User: My target is Spore-associated protein A from Streptomyces, at a site made mostly of strands. The binder is an antibody Fv.

Target: MKSTRRTVTTAAALAALALSGTLAATAPASAATPTQYNGACGAGYDVIRATPIRSSQSTVAATTFVTFNSIAGKVCAVTVRTTPGARVFMEVTLDTWPYSSGEAREAGSFTSYAGPVYKDVPDDGQCLTWSGSIDVYYNSENGNCT

Starting binder: VH: QVQLQESGPGLVKPSETLSLTCTVSGFSISDGRYHWVRQAPGKGLEWLGVIAYDGRTVYNTPFTSRLTISVDTSKNQFSLKLSSVTAADTAVYYCARAEHGALDHWGQGTLVTVSS VL: EIVLTQSPDFQSVTPKEKVTITCRASQSVGTNLHWYQQKPDQSPKLLIKHAFRPHSGIPSRFSGSGSGTDFTLTINSLEAEDAATYYCQQASFYPSTFGQGTKLEIK

Predicted complex (target, then binder):
């Protein structure tokens, strides 16, 4: 089922909900169309960061989402393509800093998303570090330090 | 251990094509991103372009009409061709491998002089 | 194109002193800002990646800070071997760009 990472992008009624769901209520810097989180991290994981991967100043090709499950004590990352299409290199990574807990990574040729990947929530004095790629484009951030 | 090595002619005549090859060892070229950067004598670093796993490229704006970056995965090599060169293209040319934009492995560089 | 402006262009420093080099971007690059050291007739060497993460094997006297548009490379106790030219690079947008360089010399 998930051998070829795919996002369900159909349903006209969901298209209207998808637009409201991409709001954008948390939209950061300007982007043409925000990428919507696809739920790949599973139940109980809520988005805490959305890091756009831009192919131009006005075009977001994909977004890396970091999610958190407070019950499981875990964080999860997924890189989701803005517009699914032909297979393209995609990547997601998640680790801790300044001491690595072992980078969690998925990379390959995908149509819609890379991941999910998981880490335990970091110990005191550490931060999360995450990155994503699509094609030649990438972005990375650090955050959620304790 | 990942290593990169530039090769190609060190002297190119004006109006001809500068052609360089970067040979990658210790790592498969189809897993990564590869860049060309140059440095004119006594000057700073200038980014030329990048090639990704699937052969897609992005070139620096002044070079879009003259620059071609390509990959040969069977030889674990990527290459640069710069057409219609002038003396302004005289520089040390570096190939490099990136990890999320950070150029963490560099070749030794090769000086290419454009002279008649 | 994102322009990176380094300061100072040149600095002559005494060993054991703290050195600070700045890089200002013409627009936000997040933390996708990297620092390189280049000695004469050598390839550039990655020092600090993603604004503040030391690359493997880099001495602890090197540190980086900043996000958005203002970034700093700090050499906490300068050693003679640190005489070099230092470059910042933004990799948030293509084309990737470098600062003009900061040359450090030892007094």
């Amino acid at each position: 089922m998930k051998s070829t990472r795919r996002t369900v992008t159909t349903a006209a009624a969901l298209a209207a909900l998808a637009l409201s769901g991409t709001l954008a209520a948390t939209a950061p810097a300007s982007a043409a169309t925000p990428t919507q989180y696809n739920g790949a991290c599973g139940a109980g994981y809520d988005v805490i960061r959305a890091t756009p991967i831009r192919s131009s100043q006005s075009t977001v090709a994909a977004t890396t989402f970091v999610t958190f499950n407070s019950i499981a004590g875990k964080v999860c990352a997924v890189t989701v393509r803005t517009t699914p299409g032909a297979r393209v290199f995609m990547e997601v990574t998640l680790d801790t800093w300044p001491y690595s807990s072992g980078e969690a990574r998925e990379a390959g040729s995908f149509t819609s998303y890379a991941g999910p990947v998981y880490k335990d929530v970091p110990d005191d004095g550490q931060c999360l570090t995450w990155s994503g790629s699509i094609d030649v484009y990438y972005n990375s951030e650090n955050g959620n330090c304790t | 251990q990942v290593q990169l090595q530039e090769s190609g002619p060190g002297l190119v005549k004006p109006s001809e094509t500068l052609s360089l090859t970067c040979t990658v060892s210790g790592f498969s070229i189809s897993d990564g991103r590869y860049h060309w950067v140059r440095q004119a004598p006594g000057k700073g670093l200038e980014w030329l372009g990048v090639i990704a796993y699937d052969g897609r490229t992005v070139y620096n704006t002044p070079f879009t009409s003259r620059l071609t970056i390509s990959v040969d995965t069977s030889k674990n090599q990527f290459s640069l061709k710069l057409s219609s060169v002038t003396a302004a293209d005289t520089a040390v040319y570096y190939c490099a491998r990136a990890e999320h934009g950070a150029l963490d492995h560099w070749g030794q560089g090769t000086l290419v002089t454009v002279s008649s | 194109e994102i322009v990176l402006t380094q300061s100072p262009d040149f600095q002559s420093v005494t060993p054991k002193e703290k050195v600070t080099i700045t890089c200002r971007a013409s627009q936000s690059v997040g933390t996708n800002l990297h620092w390189y050291q280049q000695k004469p007739d050598q390839s550039p060497k990655l020092l600090i990646k993603h604004a503040f993460r030391p690359h493997s094997g880099i001495p602890s006297r090197f540190s980086g800070s900043g996000s958005g548009t203002d970034f700093t490379l700090t050499i906490n106790s300068l050693e003679a071997e640190d005489a070099a030219t230092y470059y910042c690079q933004q990799a948030s947008f293509y084309p990737s760009t470098f600062g003009q360089g900061t040359k450090l010399e030892i007094k």

Model: Every structure and binding verdict here is a computed prediction, not a measurement. Numbering runs sequentially along each chain.

User: Heavy-chain R33 rests against target F89 and V136 and hydrogen-bonds to the D135 backbone. Does R33E weaken or strengthen the grip?

Model: It weakens the predicted grip greatly. No reliable pose emerges, but reversing the charge near acidic target D135 plausibly causes repulsion.

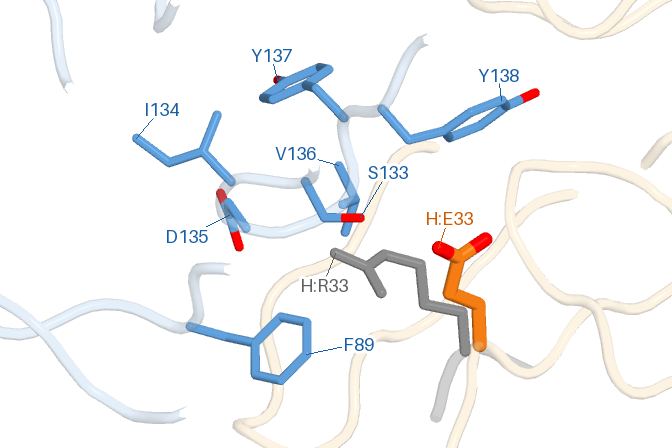
Heavy-chain R33E overlaid on the incumbent's pose near target F89, D135 and V136, with the old side chain gray, the new orange and the target blue. In every panel, a dashed line is a polar contact in that particular model; the description keeps to bonds found in a majority of the models.

User: Consider light-chain R53D. The arginine lies against target W97 and hydrogen-bonds to T129. Does this raise, lower or preserve binding?

Model: It lowers predicted binding sharply. The pose is uncertain, though short, negative aspartate probably cannot replace arginine against an aromatic ring.

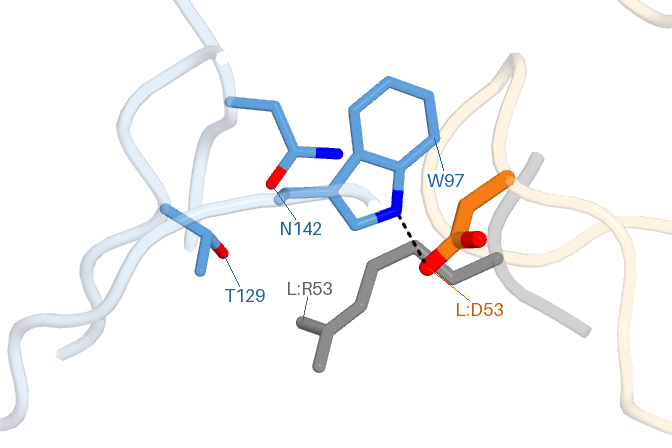
Light-chain R53D with target W97, T129 and N142.

User: Rate heavy-chain G101L + light-chain A91I. The glycine grazes target Y138, while the alanine touches it and makes a backbone hydrogen bond to it.

Model: Harmful, the prediction says, with no dependable pose. Added bulk may crowd target Y138, but neither mutation can be blamed alone.

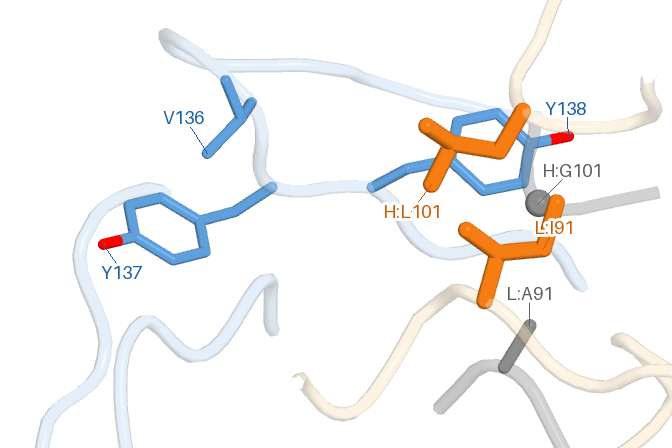
Heavy-chain G101L + light-chain A91I with target V136, Y137 and Y138.

User: Light-chain T31 just brushes target S140. Will the target be bound less tightly after T31V?

Model: No, about equally tightly in the model, so the incumbent stays. Valine skims target S140, E141 and N142, and heavy-chain H100 meets target Y138, apparently adding little.

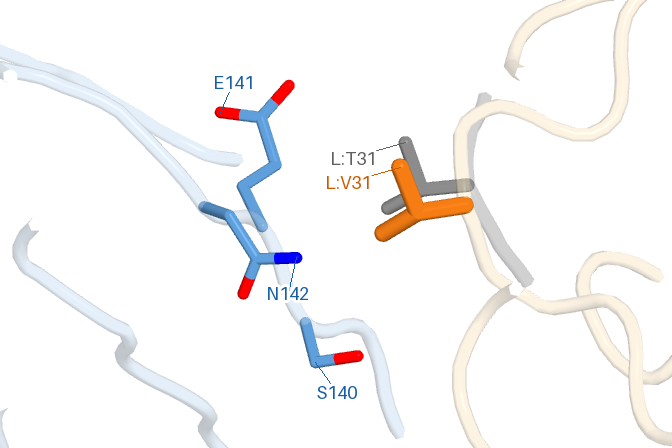
Light-chain T31V with target S140, E141 and N142.

User: Light-chain F52 sits against target W97 and N142. Does F52Y weaken or strengthen the grip?

Model: Neither, the predicted grip is essentially unchanged, and the mutation is dropped. Tyrosine keeps both contacts and hydrogen-bonds to target N142, perhaps only repaying the cost of taking its hydroxyl out of water.

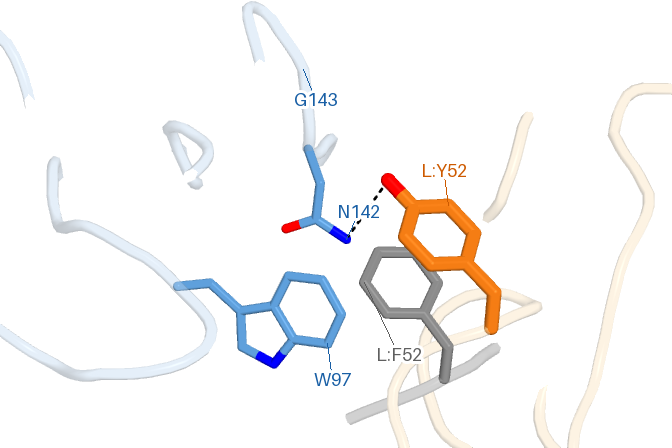
Light-chain F52Y with target W97, N142 and G143.

User: Consider heavy-chain G101I + light-chain Y94M. The glycine grazes target Y138; the tyrosine contacts target V136 and Y137 and hydrogen-bonds to the V136 backbone. What happens to binding?

Model: Predicted binding falls steeply, leaving no trustworthy pose. Crowding by isoleucine, loss of tyrosine's ring and hydroxyl, or both could be responsible.

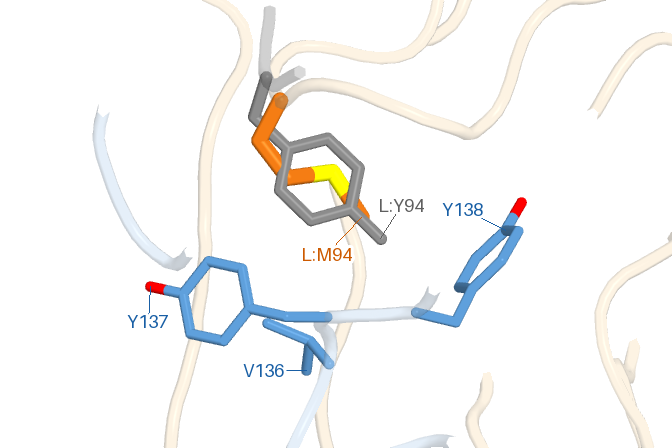
Light-chain Y94M with target V136, Y137 and Y138.

User: Rate light-chain R53F, replacing the arginine that contacts target W97 and T129.

Model: Very harmful, by prediction, and the pose is unresolved. Since aspartate also fails, this position seems to need arginine's reach, charge or hydrogen-bond donors.

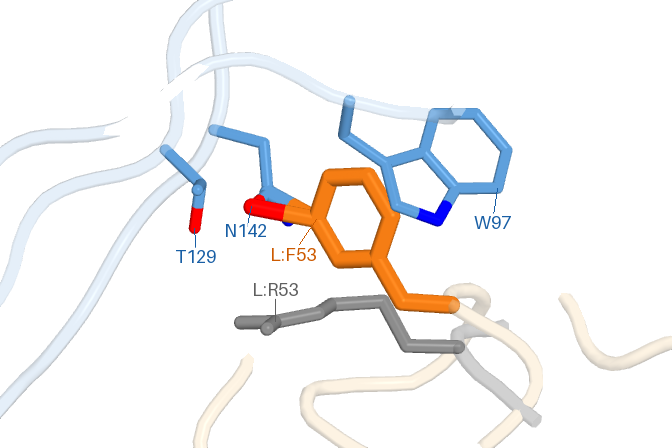
Light-chain R53F with target W97, T129 and N142.

User: Heavy-chain D31 forms a salt bridge with target R105, and light-chain H50 hydrogen-bonds to target S140. Is binding looser after heavy-chain D31T + light-chain H50W?

Model: Yes, it is predicted to be looser. Both polar contacts may be lost, but this candidate has no reliable pose and does not separate the two effects.

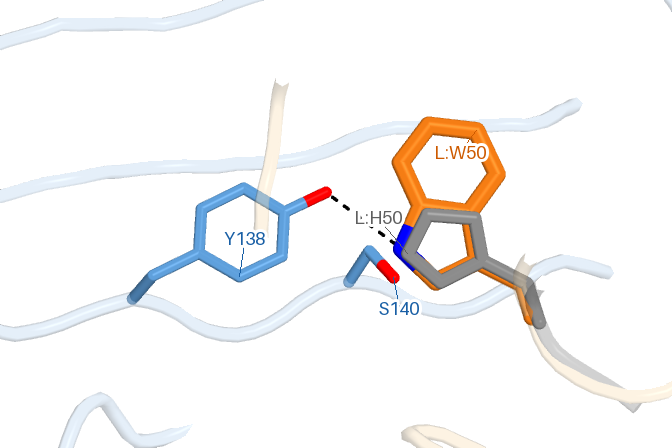
Light-chain H50W with target Y138 and S140.

User: Does heavy-chain G101Y alone, at the glycine grazing target Y138, weaken or strengthen the grip?

Model: It weakens the modelled grip, with no settled pose. Every candidate enlarging this glycine fares worse, suggesting little room there.

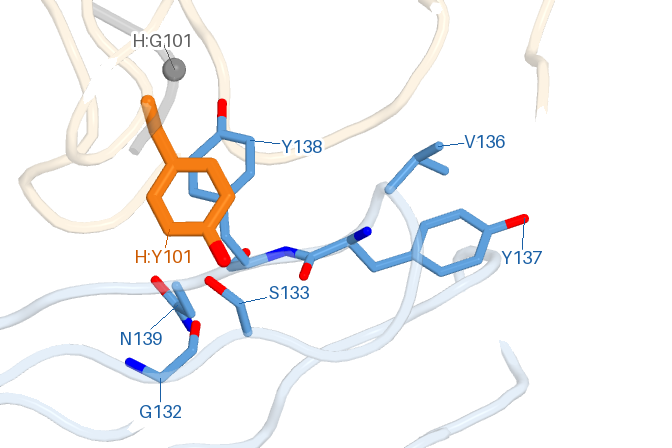
Heavy-chain G101Y overlaid on the incumbent's pose near target S133, Y138 and N139.

User: Consider light-chain F93L, where phenylalanine leans on target R54 and Q57. Does it raise, lower or preserve binding?

Model: It raises predicted binding, and this candidate becomes the incumbent. Leucine contacts target S56 and Q57, perhaps fitting better than the ring. Light-chain R53 loses its bond to target T129, so that bond appears dispensable.

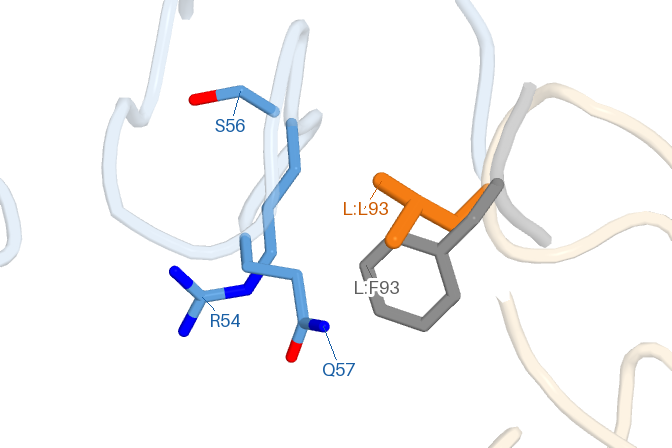
Light-chain F93L with target R54, S56 and Q57.

User: Rate light-chain T31D on that incumbent, where threonine skims target S140, E141 and N142.

Model: Beneficial in the prediction, and carried forward. Aspartate hydrogen-bonds to the backbone and side chain of target N142, which valine's side chain cannot do, and this likely explains the gain. Light-chain P54 also settles against target W97.

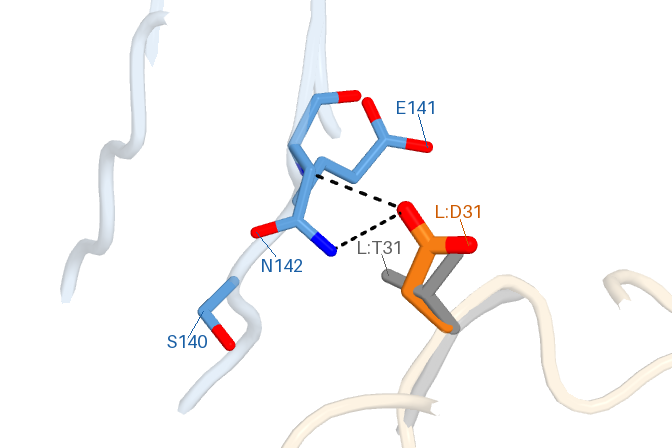
Light-chain T31D with target S140, E141 and N142.

User: Heavy-chain A52 brushes target V136, and heavy-chain H100 rests on target S131. Will the target be held less tightly after A52L + H100D?

Model: No, more tightly as modelled, so both join the incumbent. Aspartate hydrogen-bonds to target Y138 and S140, while leucine makes no lasting contact. The new bonds may drive the gain, but neither mutation is tested alone, and contacts around target D135 and V136 also rearrange.

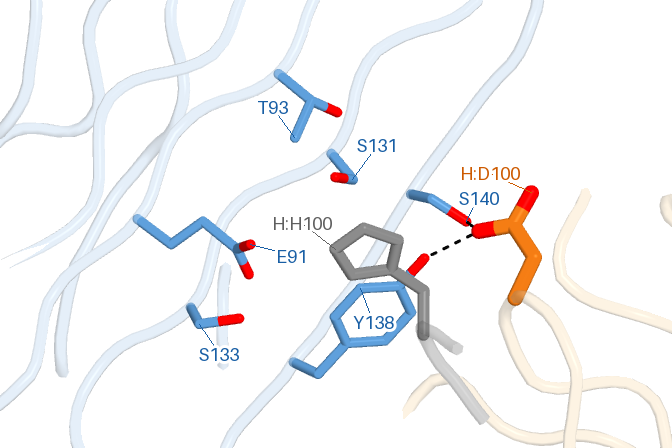
Heavy-chain H100D with target S131, Y138 and S140.

User: Light-chain F52 now touches target W97, C127, N142 and C145. Does F52I weaken or strengthen the grip?

Model: It weakens the computed grip. Isoleucine loses both cysteine contacts, and heavy-chain D100 loses its bonds to target Y138 and S140, gaining a backbone bond to Y138 instead. A broad ring probably covers this patch better.

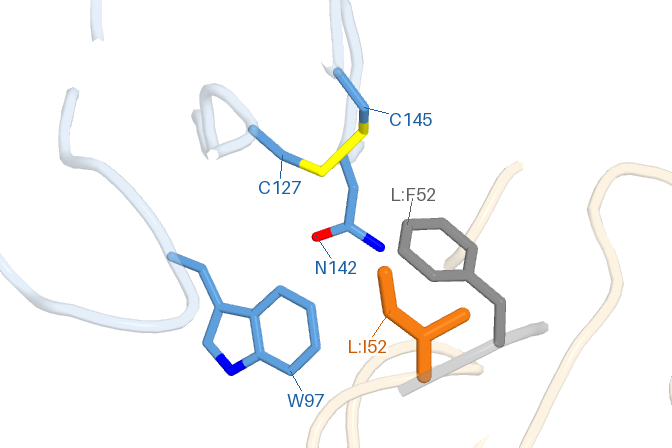
Light-chain F52I with target W97, C127, N142 and C145.

User: Consider heavy-chain R33K + light-chain F52I. The arginine now hydrogen-bonds to the target V136 backbone, and the phenylalanine covers that same patch. Is binding preserved?

Model: No, predicted binding drops. Lysine hydrogen-bonds to target S133 and touches V136, while isoleucine again misses the cysteines. F52I hurts by itself, so lysine's effect is unclear.

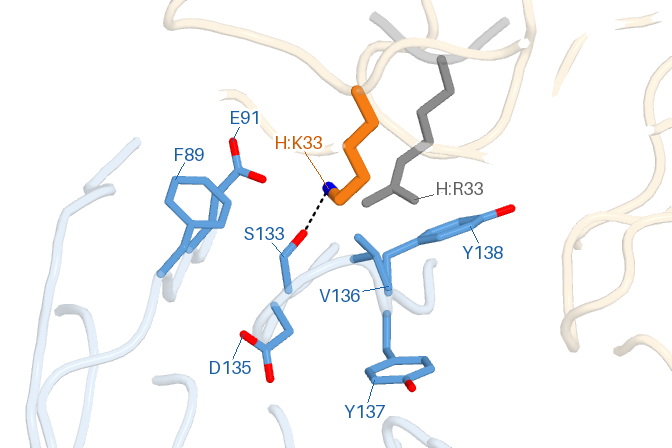
Heavy-chain R33K with target S133, D135 and V136.

User: Rate heavy-chain V58E + E99R. The valine touches target V136, and the original glutamate has no stable contact.

Model: Neutral, by prediction, so the incumbent stands. Heavy-chain E58 hydrogen-bonds to target Y137, and heavy-chain R99 forms a salt bridge with target E103. Hydrogen bonds lost by heavy-chain R56 and D100 may cancel those gains.

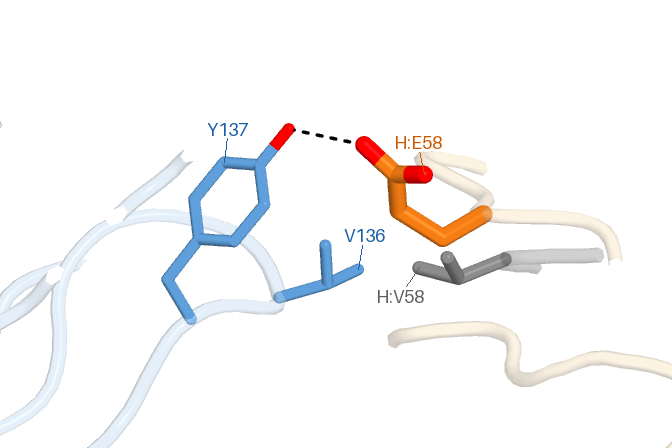
Heavy-chain V58E with target V136 and Y137.

User: Light-chain F52 and P54 both lie against target W97, with F52 also reaching target C127, N142 and C145. Is binding looser after F52I + P54L?

Model: Yes, far looser in the model. Isoleucine keeps only target N142, and leucine scarcely reaches W97. Losing most of this cover on the tryptophan may explain a larger drop than with F52I alone.

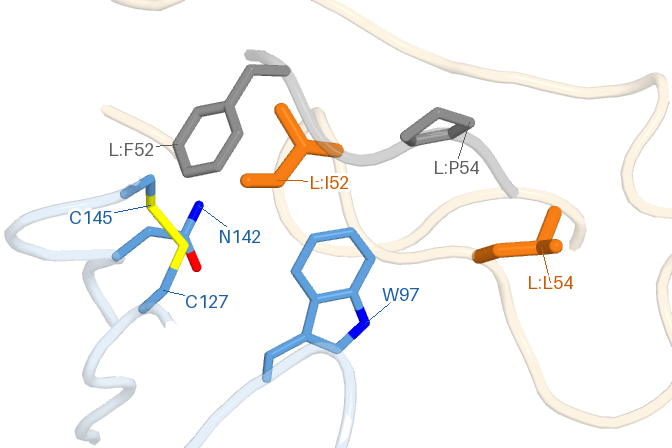
Light-chain F52I + P54L with target W97, C127, N142 and C145.

User: Which design is best overall?

Model: The incumbent carrying light-chain T31D + F93L and heavy-chain A52L + H100D. It is predicted to bind far better than the start, with a confidently modelled interface.

Final binder: VH: QVQLQESGPGLVKPSETLSLTCTVSGFSISDGRYHWVRQAPGKGLEWLGVILYDGRTVYNTPFTSRLTISVDTSKNQFSLKLSSVTAADTAVYYCARAEDGALDHWGQGTLVTVSS VL: EIVLTQSPDFQSVTPKEKVTITCRASQSVGDNLHWYQQKPDQSPKLLIKHAFRPHSGIPSRFSGSGSGTDFTLTINSLEAEDAATYYCQQASLYPSTFGQGTKLEIK

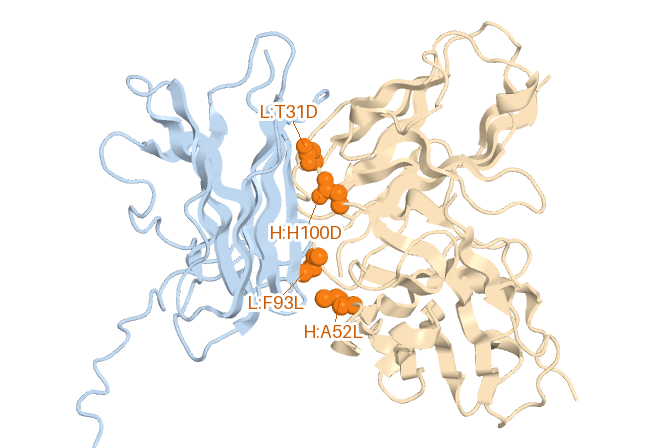
The final complex, with the target pale blue, the binder pale orange and the mutated side chains as orange spheres.

User: What does this target want from a binder?

Model: The predictions favor short hydrogen-bond acceptors facing target Y138, S140 and N142: aspartate at light-chain 31 and, less certainly, heavy-chain 100. Around target W97, they favor an aromatic ring at light-chain 52, followed by arginine and probably proline. Leucine at light-chain 93 suits target R54, S56 and Q57, while heavy-chain R33 and R56 hold the target's D135 and V136 loop.

They disfavor an acid at heavy-chain 33, bulk at heavy-chain 101, isoleucine at light-chain 52, and aspartate or phenylalanine at light-chain 53. They also suggest that a new hydrogen bond or salt bridge helps little when it costs existing contacts.